The target is an antibiotic biosynthesis monooxygenase from Pseudomonadota, or possibly one domain of it. The site of interest consists of part of a helix, a nearby strand and the loop leading into that strand.

Target sequence: MIHVIAIITAKPGKRAEILKNFKDNVPAVHAEKGCIEYGATVDVEGGPFAKFGPDTFVVVEKWETMEDLKAHGASEHMKAYGAKNKDLVANRAVHVLSPA

Starting minibinder, 79 residues: GFVLRPGESPEAAFRRFQRYIGRLARRLERRLREARAAGDAAEAKRLDDLVFALEMISGRRPNDESIRAVEEVARRAAQ

Predicted complex (target, then binder):
Amino acid sequence: MIHVIAIITAKPGKRAEILKNFKDNVPAVHAEKGCIEYGATVDVEGGPFAKFGPDTFVVVEKWETMEDLKAHGASEHMKAYGAKNKDLVANRAVHVLSPA
Amino acid sequence: GFVLRPGESPEAAFRRFQRYIGRLARRLERRLREARAAGDAAEAKRLDDLVFALEMISGRRPNDESIRAVEEVARRAAQ
């Protein structure tokens, strides 16, 4: 079991465009071998919680194995997705995690 | 290695860092193909892991942590 937290900060005003590209790519990712969870999250509206901000979203993922995660990163649909977002992303921080 | 430049804008530094990562990745991918062609399974696995590490850093802005991470890959690649 591999967990991934990918923190994506868009250039100002570009988050919605990246999220559309993300959503268009979700069916292909869900069809991958070993994909258990793959989805985009944003700050909850309101409340007293610390926030990432309006330009950031977080991808929360679970993969059965490290090899499945590697294959995901090398897939043609991920290359295409990355290309669409090339000039839209201000920062990308990926954390690869094991269960505690 | 990669060094931030005085007066360079954050956007320019980001693009230069991505190009730096990209160049290292292309060198490692060439060596990986060569190791596979030579049947050197241990070297192929070592290089494949290093390429993957670079993919996990790609897209990050250059700072002390991300620069150290890329230079660690470069150092291990030189072994």

All structures here, and the effect of every mutation on binding, are computed predictions rather than measurements. Each variant is compared with its parent, the best design up to that point, and all mutations are in the binder. The starting design cannot be placed on the target with confidence.

## Variant 1: S58A

Say we engineer S58A into a binder loop, removing the hydroxyl from a serine with no assignable contacts. Is the prediction a gain, a loss, or no real change in binding?

Result: No real change. The placement stays uncertain, so there are no contacts to interpret, and the parent is kept.

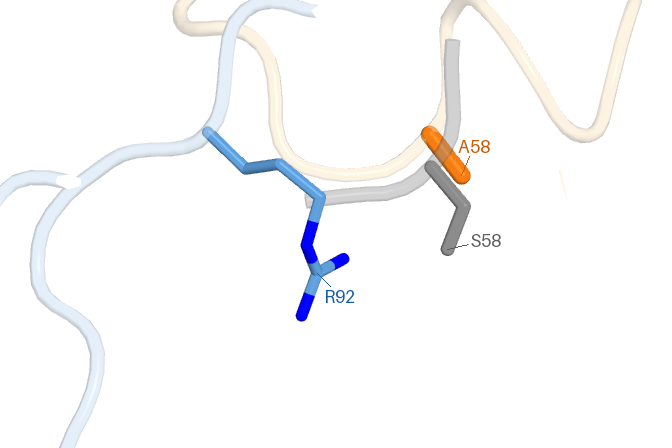
S58A beside target Arg92, with the old side chain in gray, the new one in orange and the target in blue. These views use one predicted model apiece and draw its polar contacts as dashes; some don't hold up in repeat predictions, and the text doesn't count them.

## Variant 2: G59E

G59E gives a flexible loop glycine, also without known partners, an acidic side chain. Does this variant retain, exceed, or fall short of the parent's predicted binding?

Result: It falls short. Neither design docks reliably, so contacts cannot explain the loss.

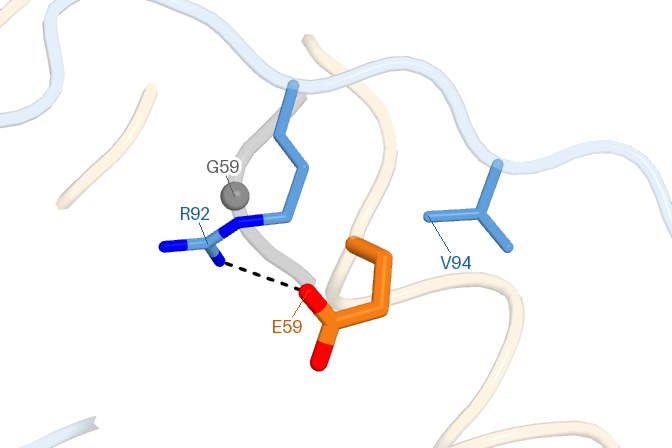
G59E with target Arg92 and Val94.

## Variant 3: R60M

R60M removes the positive charge from the next loop residue, whose contacts are equally uncertain. Might this variant be expected to bind more poorly?

Result: No; predicted binding is similar. There is still no dependable picture of the complex, and the starting design remains the parent.

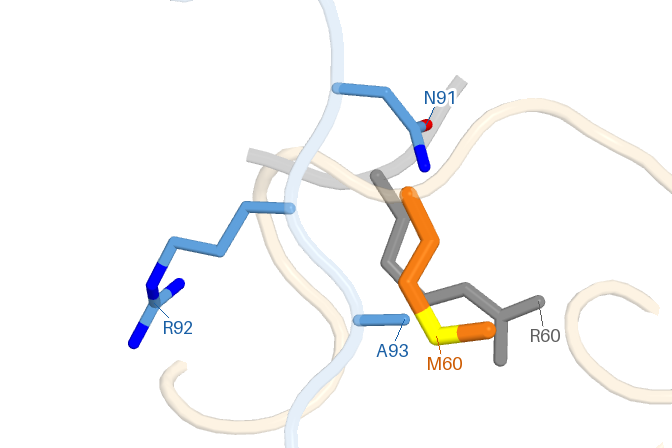
R60M with target Asn91, Arg92 and Ala93.

## Variant 4: G59E and D64N

Suppose we pair G59E with D64N, which neutralizes an aspartate in binder helix 3. Neither original residue has an established partner. Gain, loss, or no real change in modelled binding?

Result: Gain, and both mutations are carried forward. The binder now takes a defined position, with its Glu59 hydrogen bonded to target Arg92, backbone to backbone. Binder Asn64 makes no lasting contact. Since G59E alone is unfavorable, D64N matters in this combination, perhaps by offsetting the added negative charge; its effect alone is unknown.

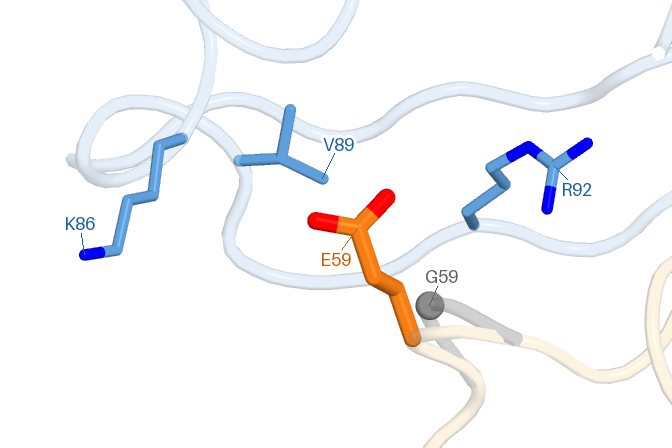
G59E with target Lys86, Val89 and Arg92.

## Variant 5: S58A and E71N

Binder Ser58 now hydrogen bonds through its backbone to target Arg92, while Glu71 in binder helix 3 has no regular partner on the target. With S58A and E71N, does predicted binding match, exceed, or fall short of the parent's?

Result: It exceeds it, and this becomes the parent. Ala58 keeps the backbone bond, Asn71 stays out of the interface, and binder Glu59 now rests against target Val89. The loop may sit more snugly, though neither mutation can be credited separately.

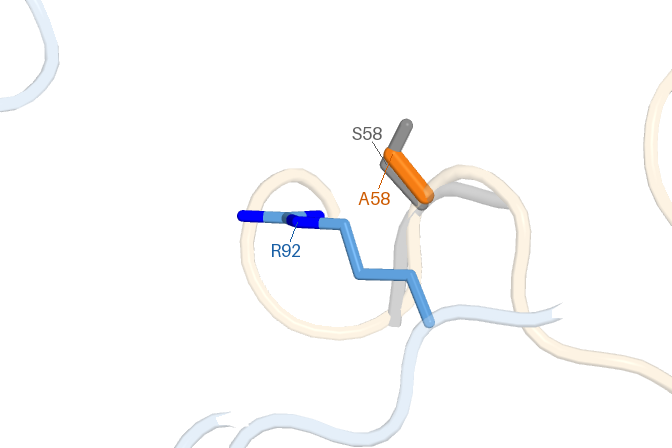
S58A next to target Arg92.

## Variant 6: R15A and E65M

Arg15 in binder helix 1 has no persistent target contact, and Glu65 in helix 3 only grazes target His95. Might a variant with R15A and E65M be expected to bind more poorly?

Result: No; it is predicted to bind better, and both mutations stay. Met65 lies against His95, while Ala15 remains uninvolved. Binder Arg60 also gains a hydrogen bond to His95 and contact with target Arg92. Methionine's flexible, nonpolar chain plausibly suits the histidine ring, but R15A may contribute too.

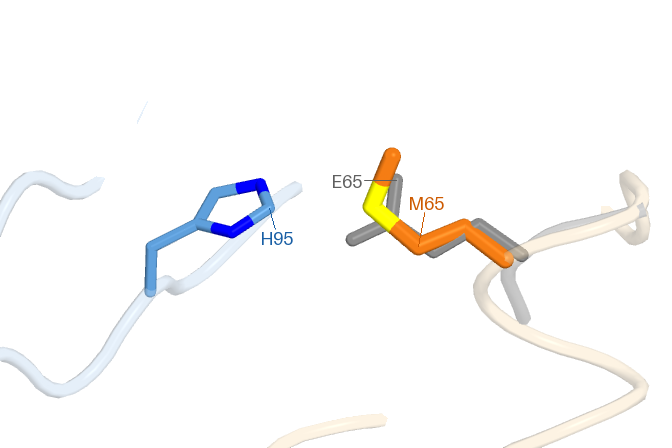
E65M beside target His95.

## Variant 7: D48Y and F52Q

In binder helix 2, Asp48 forms a salt bridge with target Lys70, and Phe52 lies against target Leu69 and Lys70. Say we introduce D48Y and F52Q. Gain, loss, or no real change in predicted binding?

Result: A large loss. The binder no longer docks reliably. Removing a charge pair and a hydrophobic contact together probably undermines its hold on the target helix.

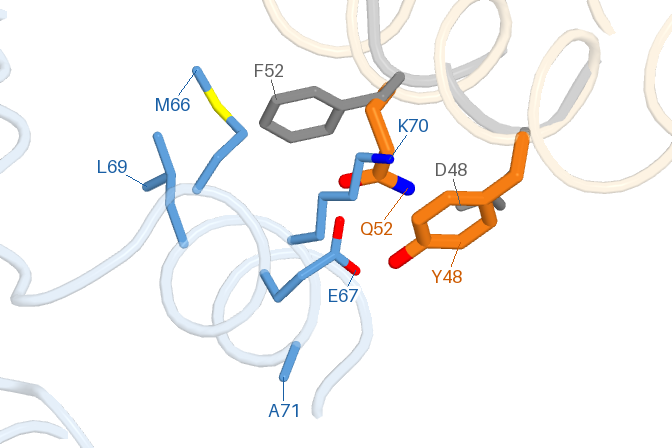
F52Q and D48Y laid onto the parent's pose, near target Met66, Glu67, Leu69 and Lys70.

## Variant 8: F52I and M65R

F52I puts a branched aliphatic side chain in place of the ring touching target Leu69 and Lys70, and M65R puts a charge where methionine meets target His95. Does the variant retain, exceed, or fall short of the parent's computed binding?

Result: It falls far short, and its placement becomes uncertain. Isoleucine may not cover the surface that phenylalanine does, or arginine may suit His95 poorly; the two effects cannot be separated.

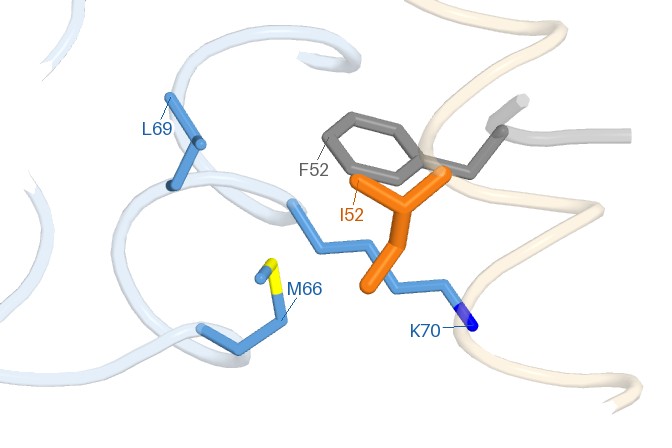
F52I with target Met66, Leu69 and Lys70.

## Variant 9: F14Q and R61Y

Phe14 in binder helix 1 just brushes target Ala90. Arg61 in the binder loop hydrogen bonds to the Ala90 backbone, and both leans on target Asn91 and bonds to it through its own backbone. Might F14Q with R61Y be expected to weaken binding?

Result: Yes, much poorer binding is expected. No trustworthy arrangement emerges. Arg61 is the more involved residue, so its loss is the likelier cause, although Phe14 could support the binder's own fold.

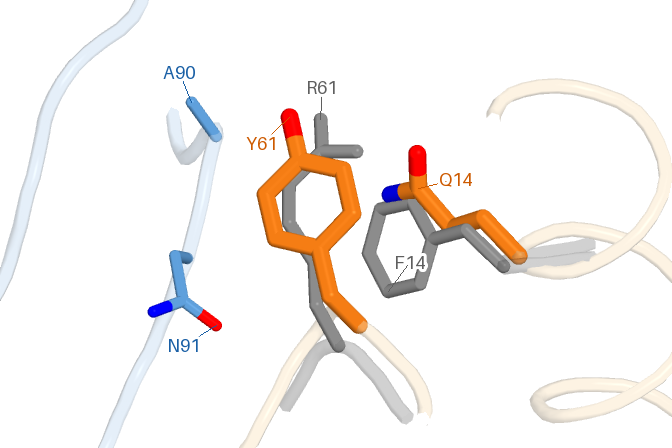
R61Y and F14Q superimposed on the parent's pose, with target Ala90 and Asn91.

## Variant 10: I57L

Ile57 in binder helix 2 makes no sustained contact with the target. Say we engineer in I57L. Is a gain, a loss, or no real change in binding predicted?

Result: Gain, and the mutation is carried forward. Leu57 does not engage the target either, so contacts do not explain the improvement. Leucine generally favors helices more than isoleucine does and might steady this one.

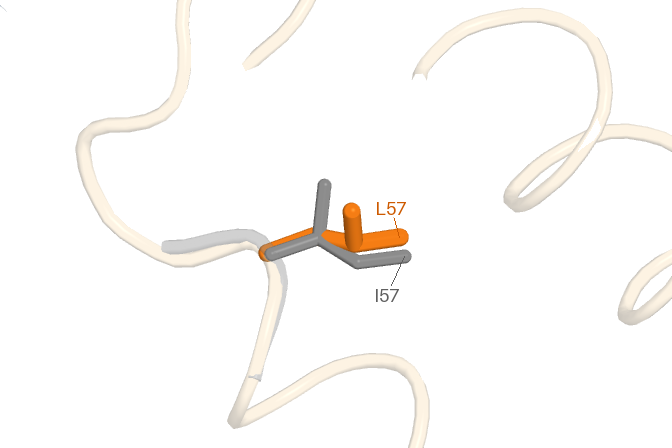
I57L, with no target residue near enough to be drawn.

## Variant 11: K45T and R60M

Lys45 in binder helix 2 sits near the likewise positive target Lys70. Binder Arg60 touches target Ala93 and hydrogen bonds to His95. With K45T and R60M, does modelled binding match, exceed, or fall short of the parent's?

Result: It falls far short, with no reliable docking. Any relief of repulsion seems outweighed, perhaps by losing the bond to His95. R60M makes little difference in variant 3, but that parent has no defined interface to lose.

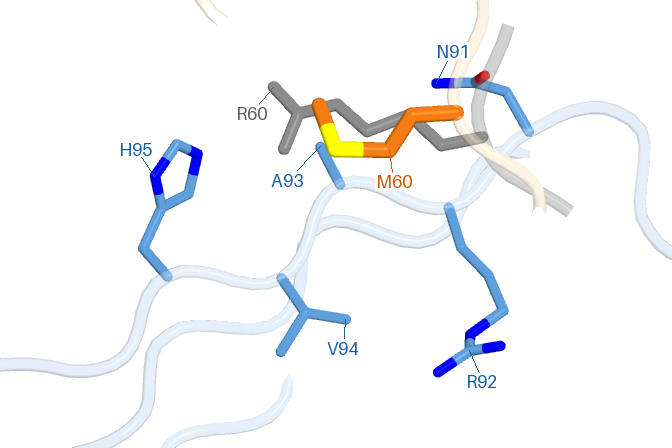
R60M along target residues Asn91 to His95.

## Variant 12: D48Q

D48Q swaps the binder aspartate that pairs with target Lys70 for a neutral amide. Might this variant be expected to bind more poorly?

Result: Yes, poorer binding is expected. Gln48 keeps no consistent contact with the target. Because this mutation stands alone, it suggests that polarity is not enough here and that Lys70 favors a negative partner.

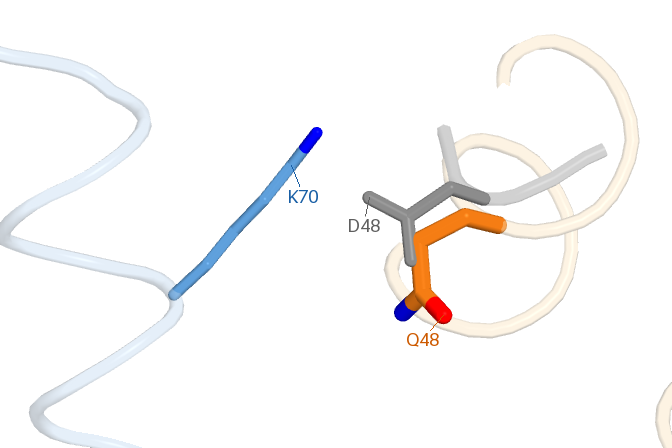
D48Q beside target Lys70.

## Variant 13: F14A and D48L

Suppose we make F14A, trimming the ring that skims target Ala90, and D48L, placing a hydrocarbon where aspartate meets target Lys70. Gain, loss, or no real change in computed binding?

Result: A large loss. The binder's position is no longer well defined. Leucine cannot form the salt bridge, and the steeper drop than with D48Q could reflect either its nonpolar character or the removal of Phe14.

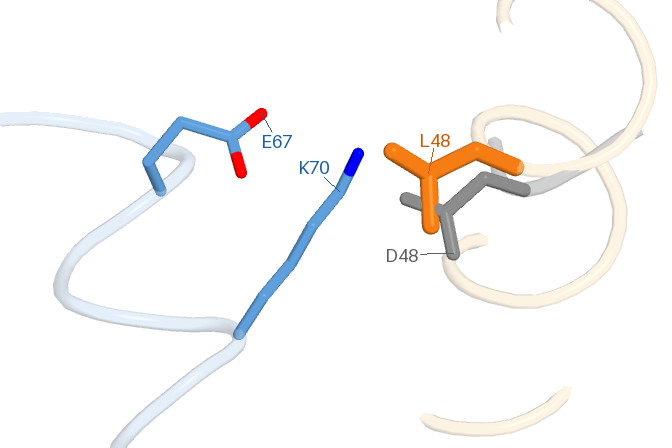
D48L overlaid on the parent's pose, with target Glu67 and Lys70.

## Variant 14: R60I and M65S

Binder Arg60 and Met65 both contact target His95, and Arg60 also touches Ala93. Does a variant with R60I and M65S retain, exceed, or fall short of the parent's predicted binding?

Result: It falls far short. Ile60 nestles against target Arg92 and Ala93, but its side chain cannot hydrogen bond, and the short Ser65 loses touch with the target. Giving up both interactions with His95 is the likely cost.

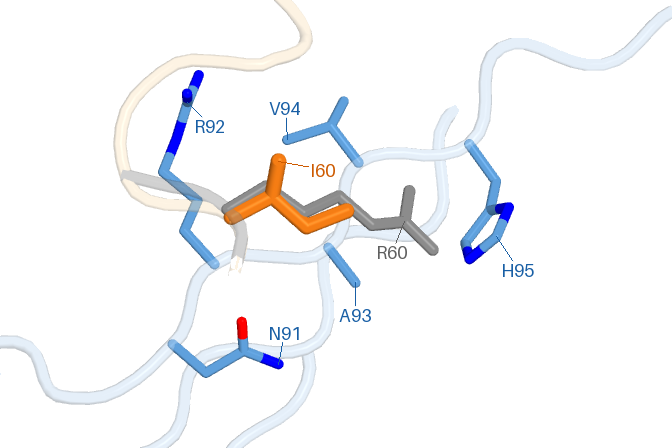
R60I facing target residues Asn91 to His95.

## Variant 15: E59M and R60M

Binder Glu59 lies against target Val89 and Arg92 and shares a backbone bond with the latter, while binder Arg60 reaches Ala93 and His95. Might E59M with R60M be expected to weaken binding?

Result: Yes, far weaker binding is expected. Met59 keeps the old contacts and adds target Asn91, which binder Phe14 now meets too. Met60 still touches Ala93 and bonds backbone to backbone with Arg92. However, the hydrogen bond to His95 disappears, as do those from binder Arg61 to Ala90 and Asn91. The added contacts apparently cannot replace these polar links.

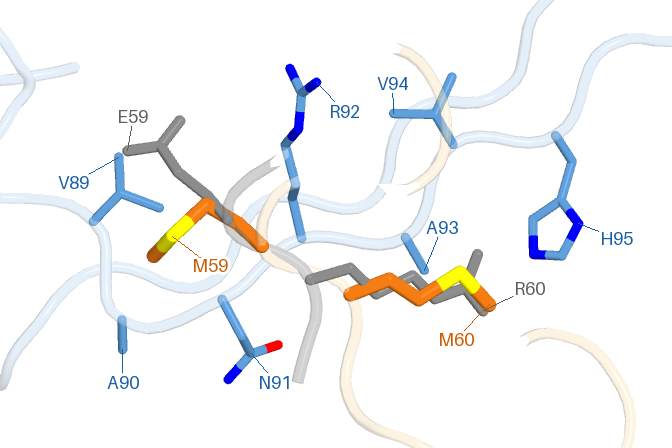
E59M and R60M along target residues Val89 to His95.

## Variant 16: A58S and R60Q

Say we introduce A58S, where the binder backbone bonds to target Arg92, and R60Q, where arginine engages target Ala93 and His95. Gain, loss, or no real change in predicted binding?

Result: A large loss. Ser58 preserves the backbone bond, and Gln60 contacts Arg92 and Ala93 without bonding to His95. Glutamine may be too short to stand in for arginine, though the return to serine could also matter.

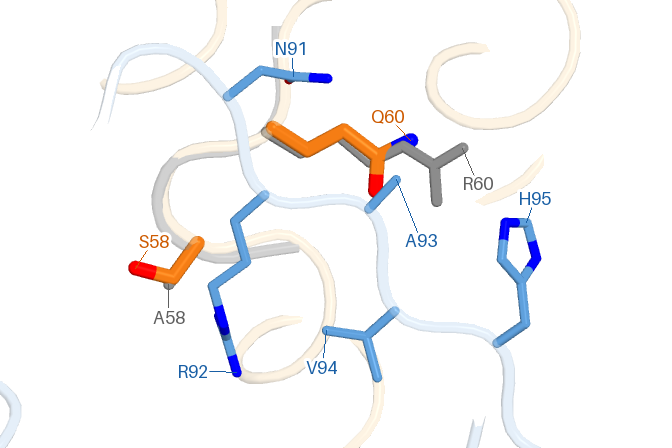
R60Q and A58S with target residues Asn91 to His95.

## Variant 17: A58D and R61W

A58D adds a charge at the position bonded to target Arg92, and R61W replaces the arginine that holds target Ala90 and Asn91. Does modelled binding match, exceed, or fall short of the parent's?

Result: It falls far short. Asp58 and Trp61 keep their predecessors' contacts, yet binder Arg60 loses its hydrogen bond to target His95. The new charge or the bulky ring may disturb the arginine between them.

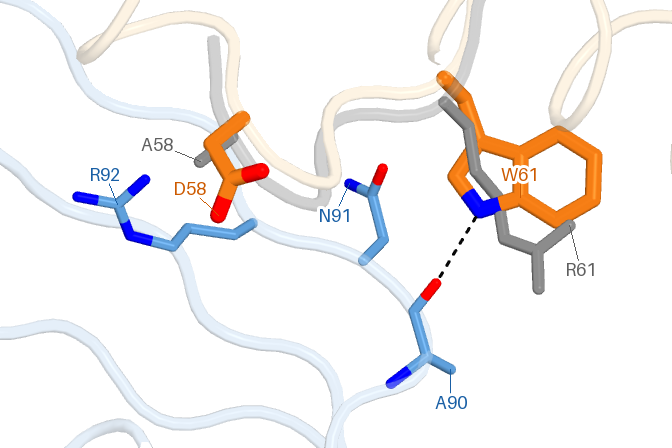
R61W and A58D with target Ala90, Asn91 and Arg92.

## Variant 18: F52W and R61Y

In this parent, binder Phe52 covers target Met66, Leu69 and Lys70, and binder Arg61 engages Ala90 and Asn91. Might a variant with F52W and R61Y be expected to bind more poorly?

Result: Yes, much poorer binding is expected, and the complex cannot be modelled with confidence. Tryptophan may be too large for the patch, or tyrosine may fit the loop badly. The parent is kept.

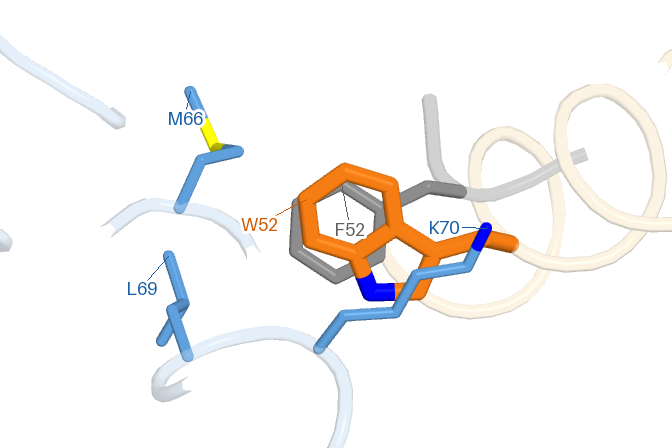
F52W with target Met66, Leu69 and Lys70.

## The final design and what the target favors

The best design is variant 10, which carries R15A, I57L, S58A, G59E, D64N, E65M and E71N. It is predicted to bind far better than the start, through a confidently modelled interface.

Final sequence: GFVLRPGESPEAAFARFQRYIGRLARRLERRLREARAAGDAAEAKRLDDLVFALEMLAERRPNNMSIRAVNEVARRAAQ

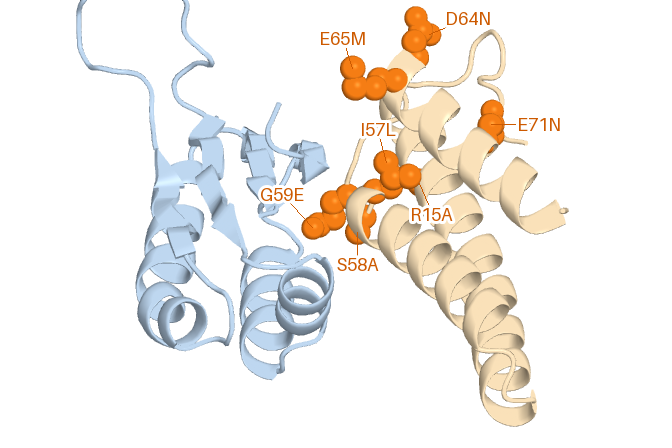
The final complex, with the target in pale blue, the binder in pale orange and side chains that differ from the start as orange spheres.

At the target helix, the predictions favor a hydrophobic ring with acidic neighbors. Binder Phe52 covers Met66, Leu69 and Lys70, while binder Asp48 and Asp49 form salt bridges with Lys70. The case for an acid at position 48 is the most direct, because it rests on a single mutation.

Along the target strand, they favor backbone hydrogen bonds from binder Glu55, Ala58 and Glu59 to Arg92, together with long side chains: Arg61 for target Ala90 and Asn91, Arg60 and Met65 for target His95, and the nonpolar Met56 for target Val94 and Val96. Leucine is preferred to isoleucine at binder position 57 despite making no direct contact.

The predictions argue against neutralizing Asp48, replacing Phe52, putting an aromatic residue at position 61, or disturbing the bond between binder Arg60 and target His95. The last three cautions come from paired mutations, so each residue's share of the loss remains uncertain.